# Side-chain replacements in a minibinder for an anti-sigma factor antagonist

The surface that this binder covered was mostly helical, a patch of leucine, isoleucine and threonine side chains with polar and charged groups around it. It belonged to an anti-sigma factor antagonist from Streptomycetaceae, and the binder was a miniprotein of 66 residues. Every structure and every shift in binding was predicted by computation, and none was checked by measurement.

The target sequence: MTDSAAARFTTADRDSPAGPVVEVTGELDYDSAPGLRTVLHRALAVRPAPPKLVIDLGGLTFCDSTGLNALLQARIDAERQGTVVHLARPTPAVARVLEITGADQVFPVDPGPPAVVPDSPTT

The starting binder: SMEEVEEAARELREAVERVLRESRDPESRAIAREIADFMELIKGFPVREQLHLLRNMLGYVRRELL

Computed backbone of the complex, before any changes:
Amino acid sequence: MTDSAAARFTTADRDSPAGPVVEVTGELDYDSAPGLRTVLHRALAVRPAPPKLVIDLGGLTFCDSTGLNALLQARIDAERQGTVVHLARPTPAVARVLEITGADQVFPVDPGPPAVVPDSPTT
Amino acid sequence: SMEEVEEAARELREAVERVLRESRDPESRAIAREIADFMELIKGFPVREQLHLLRNMLGYVRRELL
Repeated sequence: MTDSAAARFTTADRDSPAGPVVEVTGELDYDSAPGLRTVLHRALAVRPAPPKLVIDLGGLTFCDSTGLNALLQARIDAERQGTVVHLARPTPAVARVLEITGADQVFPVDPGPPAVVPDSPTT
Repeated sequence: SMEEVEEAARELREAVERVLRESRDPESRAIAREIADFMELIKGFPVREQLHLLRNMLGYVRRELL
């Protein structure tokens, strides 16, 4: 059995009370970014358009510039239809990439699991 | 403005090139290369987002890699 072809990058779609969630696992780089673009494109094509899409980064161990670009492009595409893309629970390594580039300033970043509604303080 | 984006990009490119020439730290050079690639990829983004990303990366390079 040739296990070397086992994906080092996988995705899983699920629903949550906060809307659809795309869970990502592994390394997001030049080789895997096209697959993620396809998955996010499909998630954004669902009708009626969801107001929120969560990308759960909890299993993501590596993200380079091409991977980050895929996330940012999804944000831009989502805005055209009124969908807000949240990033959830980035690992320390990925959080550093977000900080280095400033992407953490353009995404809402949720610290908890996607199925948990963030605290909503009364304003 | 587009002029501010062009200036930030110029400054960041110069800082990145300096890291690549002068740093002996492989991790610092790898980060600088990723930043250079990212600069090209964001050119299709709205001007305000380009400016925010470029300025953040420039500050990071100056503080952490130089």

On the binder's second helix, Glu34 hydrogen-bonded to target Ser65, Phe38 lay against Ser65, Leu68, Leu72 and Thr101, and Leu41 met Asn69. In the following loop, Phe45 covered target Leu72 and Ile76. From the third helix, Glu49 paired with target Arg75, while Leu53, Asn56, Met57 and Tyr60 lined the target's stretch from Glu99 to Gln105.

Each mutant was built from, and compared with, the best design so far, which I will call the parent sequence.

## Tyr60→Arg

We began with Tyr60→Arg, and predicted binding was weaker. The tyrosine had rested on target Ile100, and a charged side chain may have been a poorer cover for that hydrophobic residue. The mutant could not be placed reliably on the target, so its own contacts were unknown.

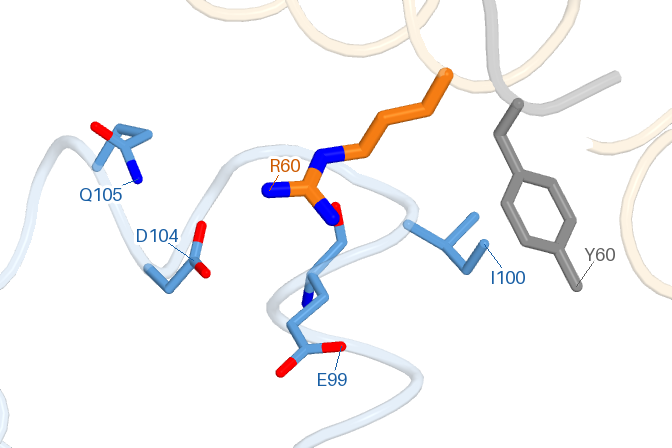
Binder Tyr60→Arg near target Glu99, Ile100 and Gln105, with the old side chain gray, the new one orange and target residues blue. The close-ups each come from a single predicted structure, whose polar contacts are dashed; the text goes by what most predictions agree on, which may be fewer bonds.

## Glu34→Lys, Phe38→Tyr and Tyr60→Val

The mutant combining Glu34→Lys, Phe38→Tyr and Tyr60→Val was predicted to bind more weakly. It reversed a charge beside target Ser65, added a hydroxyl to the ring near Leu68, and shortened the side chain over Ile100. With no dependable model of the complex, these effects could not be separated.

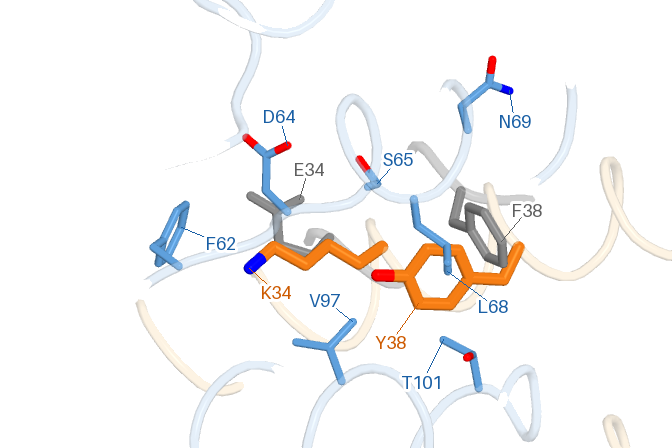
Binder Phe38→Tyr and Glu34→Lys with target Asp64, Ser65, Leu68 and Thr101.

## Glu49→Asp, Asn56→Gln and Tyr60→Leu

Glu49→Asp, Asn56→Gln and Tyr60→Leu together gave weaker predicted binding. Glu49 had formed a salt bridge with target Arg75, and Asn56 had hydrogen-bonded to target Gln105 and the backbone of Glu99 and Ile100. Such bonds depend on reach, so altered lengths may have mattered, as may losing the Tyr60 ring, but the new geometry was uncertain.

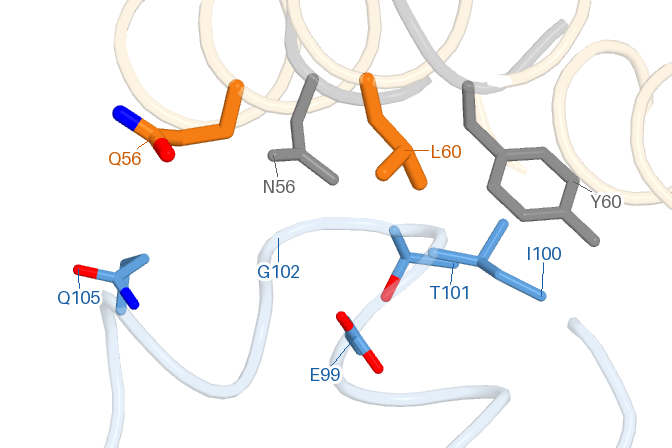
Binder Asn56→Gln and Tyr60→Leu beside target Glu99, Ile100 and Gln105.

## Phe45→Met

With Phe45→Met, predicted binding was essentially unchanged. Methionine lay against target Leu72 and Ile76 just as phenylalanine had, suggesting that a flexible hydrophobic chain could stand in for the ring. The parent sequence kept Phe45.

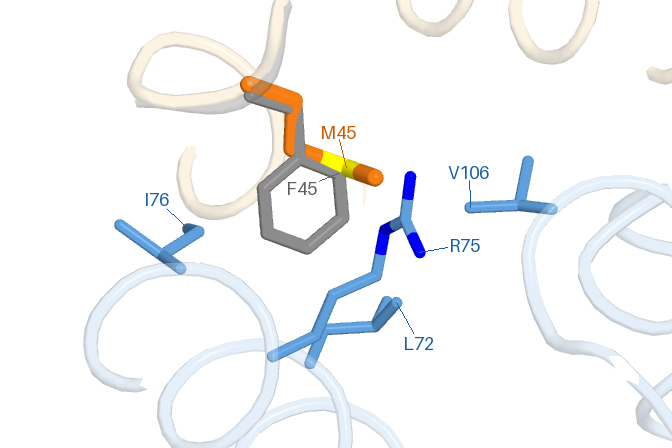
Binder Phe45→Met near target Leu72 and Ile76, with the old binder laid onto the new pose.

## Phe38→Gln, Pro46→Tyr and Met57→Gln

Predicted binding became much weaker with Phe38→Gln, Pro46→Tyr and Met57→Gln. Phe38 and Met57 had both leaned on target Thr101, while Pro46 had only grazed Ile76. Burying polar amides in place of hydrophobic groups was plausibly costly, although no trustworthy structure emerged to show it.

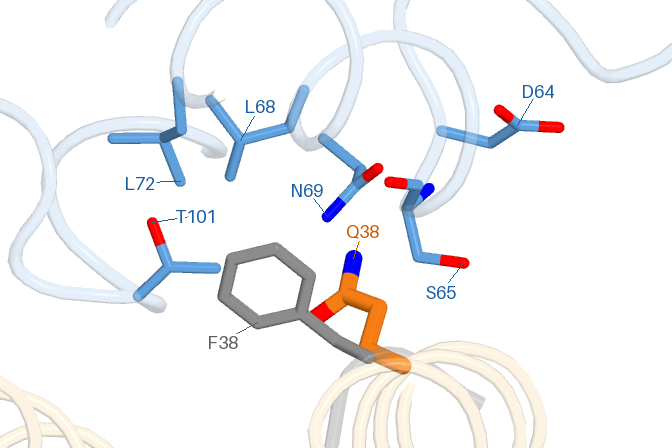
Binder Phe38→Gln near target Ser65, Leu68, Leu72 and Thr101, with the mutant laid onto the earlier design's pose.

## Glu34→Asp, Asp37→Ser and Phe45→Met

Next came Glu34→Asp, Asp37→Ser and Phe45→Met, a mutant predicted to bind more weakly. Its placement was unresolved. Since Phe45→Met alone had been neutral, suspicion fell on the other replacements, both near target Ser65. A shorter acid at position 34 may have fallen short of that serine.

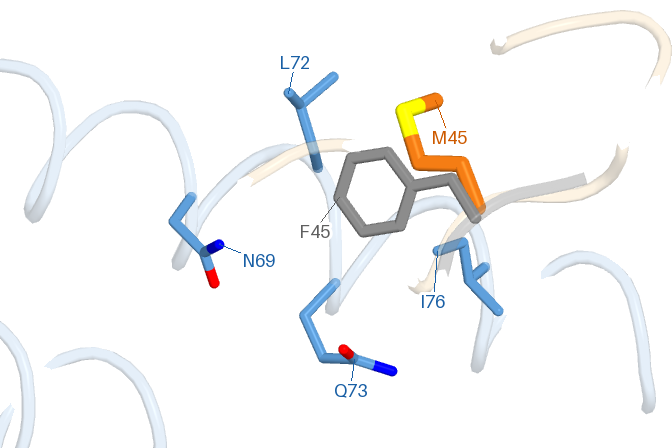
Binder Phe45→Met with target Asn69, Leu72, Gln73 and Ile76.

## Phe38→Ala, Asn56→Thr and Met57→Ser

For Phe38→Ala, Asn56→Thr and Met57→Ser, the prediction was weaker binding. Each original side chain had touched target Thr101, and each replacement had less reach. That could have left the threonine poorly covered, though the modelled complex was too uncertain to tell.

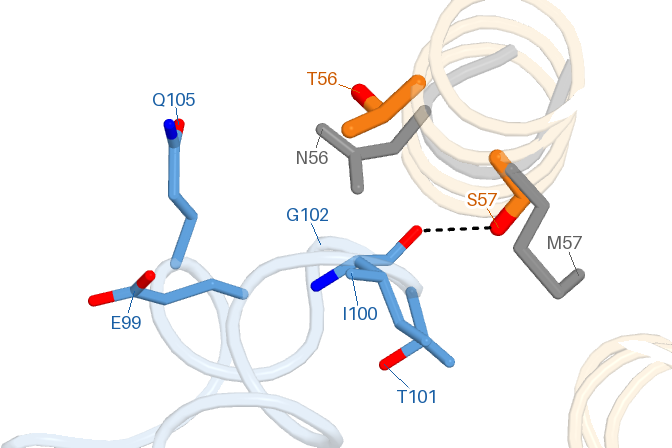
Binder Asn56→Thr and Met57→Ser beside target Ile100, Thr101, Gly102 and Gln105.

## Pro46→Gln

The single replacement Pro46→Gln made predicted binding weaker. Proline's faint contact with target Ile76 hardly explained this, and glutamine could not be located with confidence. Because proline restricts the backbone, it may have helped shape the binder's loop.

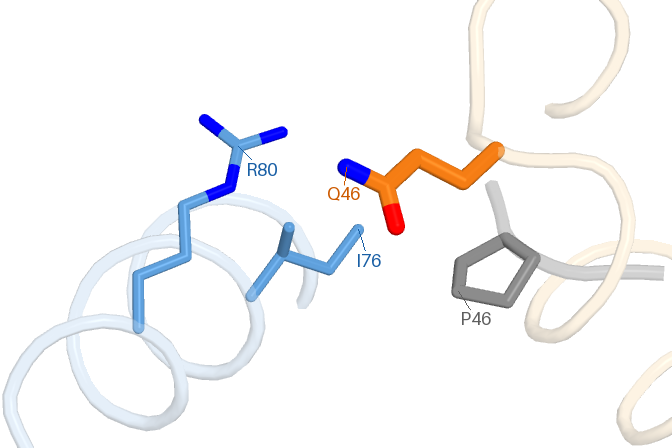
Binder Pro46→Gln near target Ile76 and Arg80.

## Asn56→Gln

Carrying Asn56→Gln alone, the binder was predicted to bind more weakly. Glutamine offered the same amide on a chain one carbon longer. No reliable pose was found, but I would infer that asparagine's length suited the hydrogen bonds to the target's backbone and Gln105.

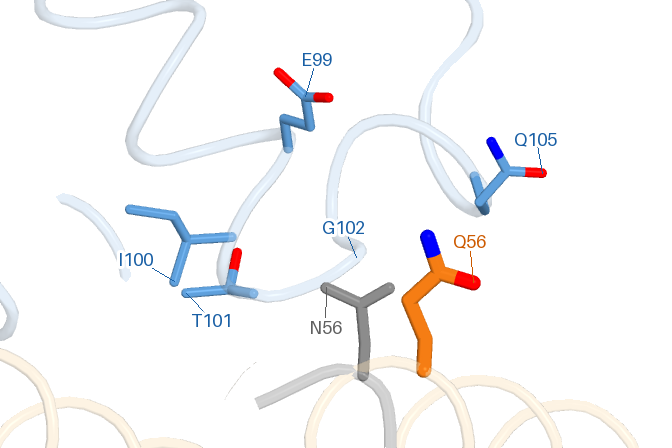
Binder Asn56→Gln with target Glu99, Ile100, Thr101, Gly102 and Gln105.

## Leu41→Val, Glu49→Ser and Met57→Trp

Leu41→Val, Glu49→Ser and Met57→Trp led to weaker predicted binding. They shortened the side chain on target Asn69, removed the acid paired with Arg75, and put a bulky ring where methionine had met Thr101. Any of these could have contributed, and the new arrangement remained unclear.

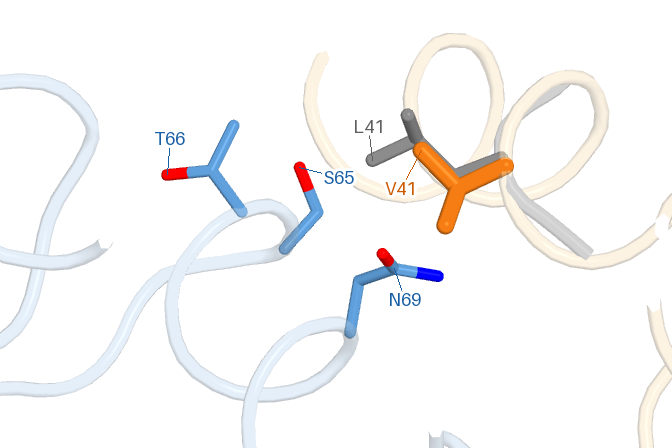
Binder Leu41→Val near target Ser65, Thr66 and Asn69, with the mutant superimposed on the earlier design's pose.

## Phe45→Ile, Met57→Ile and Tyr60→Arg

When Phe45→Ile, Met57→Ile and Tyr60→Arg were combined, predicted binding was weaker. The old residues had covered target Leu72, Ile76, Thr101 and Ile100, and the new contacts could not be assigned. Tyr60→Arg had already been unfavorable alone, so we learned little about either isoleucine.

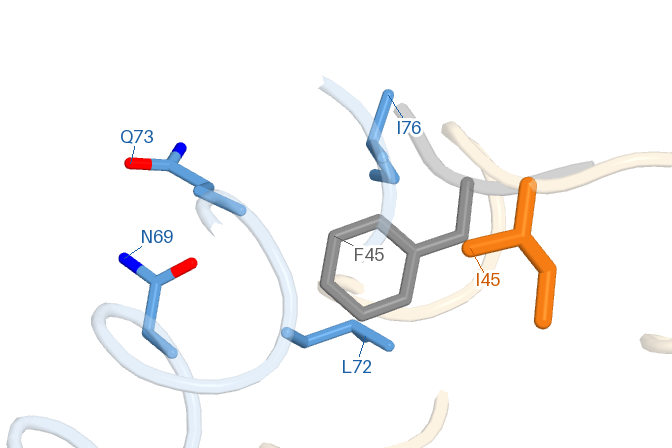
Binder Phe45→Ile beside target Asn69, Leu72 and Ile76.

## Phe38→Leu

With Phe38→Leu, predicted binding was stronger. Leucine kept the contacts with target Ser65 and Thr101 and gave up those with Leu68 and Leu72, while binder Pro46 settled against target Ile76. Perhaps a smaller, still hydrophobic side chain let the binder seat itself better. This mutant became the parent sequence.

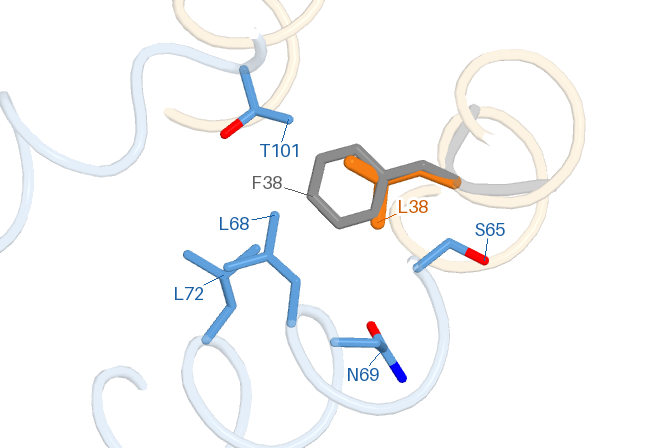
Binder Phe38→Leu among target Ser65, Leu68, Leu72 and Thr101.

## Asp37→Leu, Leu53→Glu and Met57→Val

On that background, the mutant with Asp37→Leu, Leu53→Glu and Met57→Val was predicted to bind far more weakly. Leu53 had been in light contact with target Leu72, Thr101, Gly102 and Ala103, none of which could balance a charge. Glutamate was therefore a reasonable suspect, but it was not tested alone, and the complex was poorly defined.

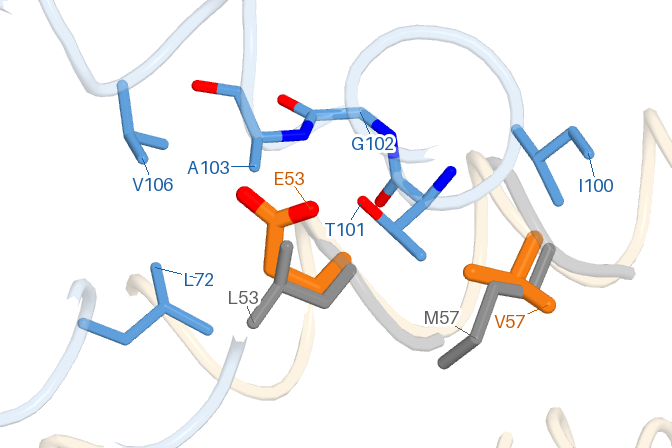
Binder Leu53→Glu and Met57→Val near target Leu72, Thr101 and Gly102, with the mutant laid onto the earlier design's pose.

## Leu53→Lys

Leu53→Lys by itself made predicted binding much weaker. Although leucine had only brushed the target, it faced an uncharged patch, where lysine would probably lose water without gaining a partner. The model gave no firm position for lysine, but this reading also fitted the mutant containing Glu53.

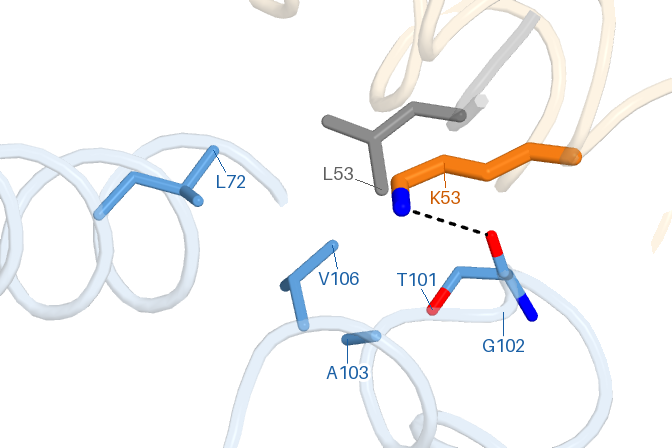
Binder Leu53→Lys with target Leu72, Thr101, Ala103 and Val106.

## Glu49→Leu

The Glu49→Leu mutant was predicted to bind much more tightly. The salt bridge to target Arg75 disappeared, and leucine instead nestled against target Ile76 and Val106, while binder Leu53 closed onto target Thr101. Salt bridges must repay the cost of taking charges out of water, and covering nonpolar surface apparently offered more here. Leu49 joined Leu38 in the parent sequence.

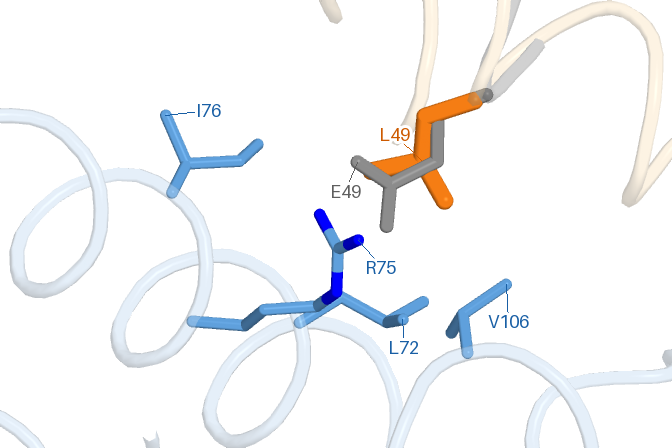
Binder Glu49→Leu among target Leu72, Arg75, Ile76 and Val106.

## Ser28→Ala

Ser28→Ala left predicted binding about the same. Neither residue, on the second helix, made a lasting contact with the target, which fitted the outcome. The replacement was not carried forward.

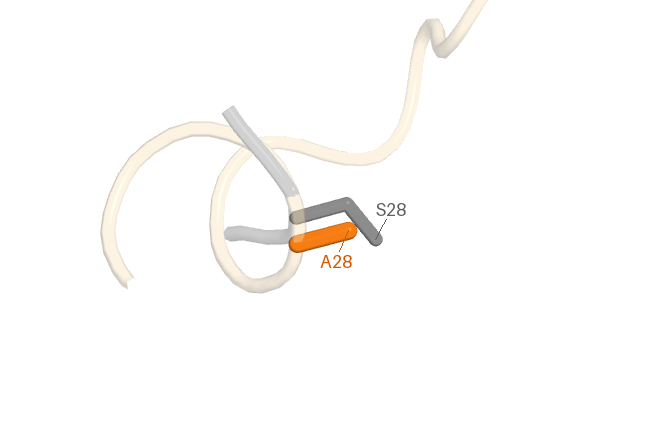
Binder Ser28→Ala, with no target residue close enough to be drawn.

## Ile31→Glu, Pro46→Arg and Asn56→Met

After Ile31→Glu, Pro46→Arg and Asn56→Met, predicted binding was far weaker. Ile31 had skimmed target Arg96, Pro46 had rested on Ile76, and Asn56 had hydrogen-bonded to Gln105. The mutant's pose was undetermined, but the result agreed with the earlier single replacements at positions 46 and 56.

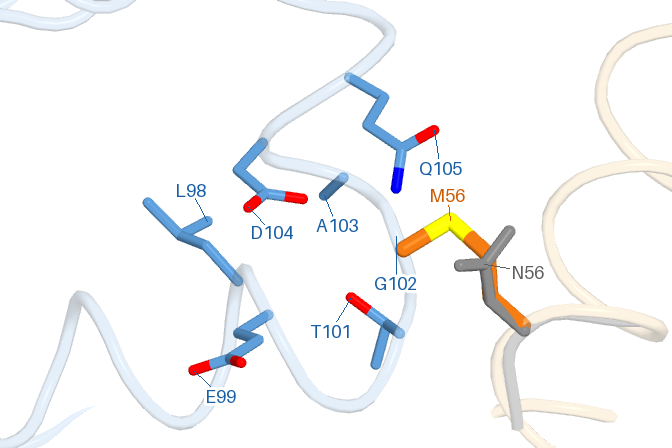
Binder Asn56→Met near target Thr101, Gly102 and Gln105, with the mutant superimposed on the earlier design's pose.

## Asp37→Lys, Phe45→Tyr and Arg48→Glu

Asp37→Lys, Phe45→Tyr and Arg48→Glu together gave stronger predicted binding. Tyrosine preserved the ring's contacts with target Leu72 and Ile76 and added a hydrogen bond to Asn69. Binder Glu34 also gained a backbone hydrogen bond to target Ser65. Position 37 still only grazed that serine, and position 48 had no steady contact before or after. Tyrosine offered the most visible explanation, but no mutant isolated it, and all three replacements were kept.

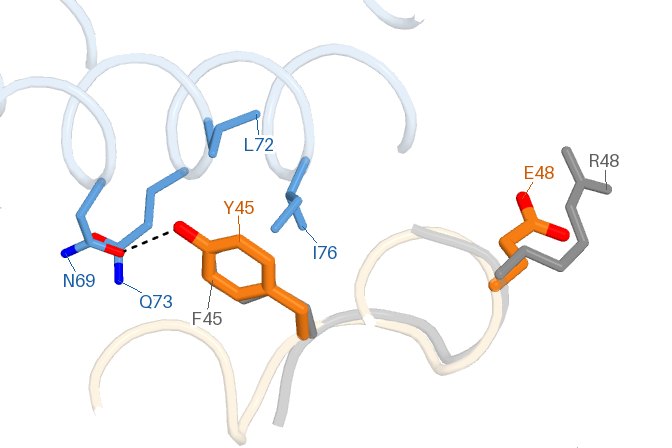
Binder Phe45→Tyr and Arg48→Glu, with target Asn69, Leu72, Gln73 and Ile76.

## The best design and what the predictions favored

That last mutant was the best of the series and was predicted to bind much more tightly than the start, with a confidently modelled interface. It carried Asp37→Lys, Phe38→Leu, Phe45→Tyr, Arg48→Glu and Glu49→Leu.

Its sequence: SMEEVEEAARELREAVERVLRESRDPESRAIAREIAKLMELIKGYPVELQLHLLRNMLGYVRRELL

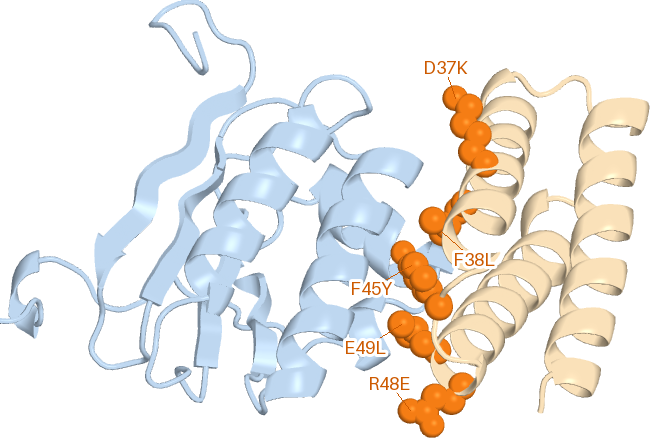
The whole final complex, with the target pale blue, the binder pale orange and side chains that differ from the start as orange spheres.

So what did this target want from a binder? The predictions favored a hydrophobic center: leucine at binder position 49 against target Ile76 and Val106, and leucines at 38 and 53 against target Thr101. Binder Met57 and Leu41 also contributed contacts, though neither was varied alone. In the loop, the predictions favored proline at 46 and a side chain at 45 that covered target Leu72 and Ile76, with tyrosine also reaching Asn69.

Around that center, they favored polar groups of suitable length. Binder Asn56 bonded to target Gln105, Glu34 to target Ser65, and Tyr60 to target Arg96 while covering Ile100. The final model also paired binder Glu27 with target Arg96 and binder His52 with the backbone of target Gly102, but neither position was tested.

The changes to avoid, by these predictions, were a charge at position 53, a longer side chain at 56, arginine at 60 and the loss of Pro46.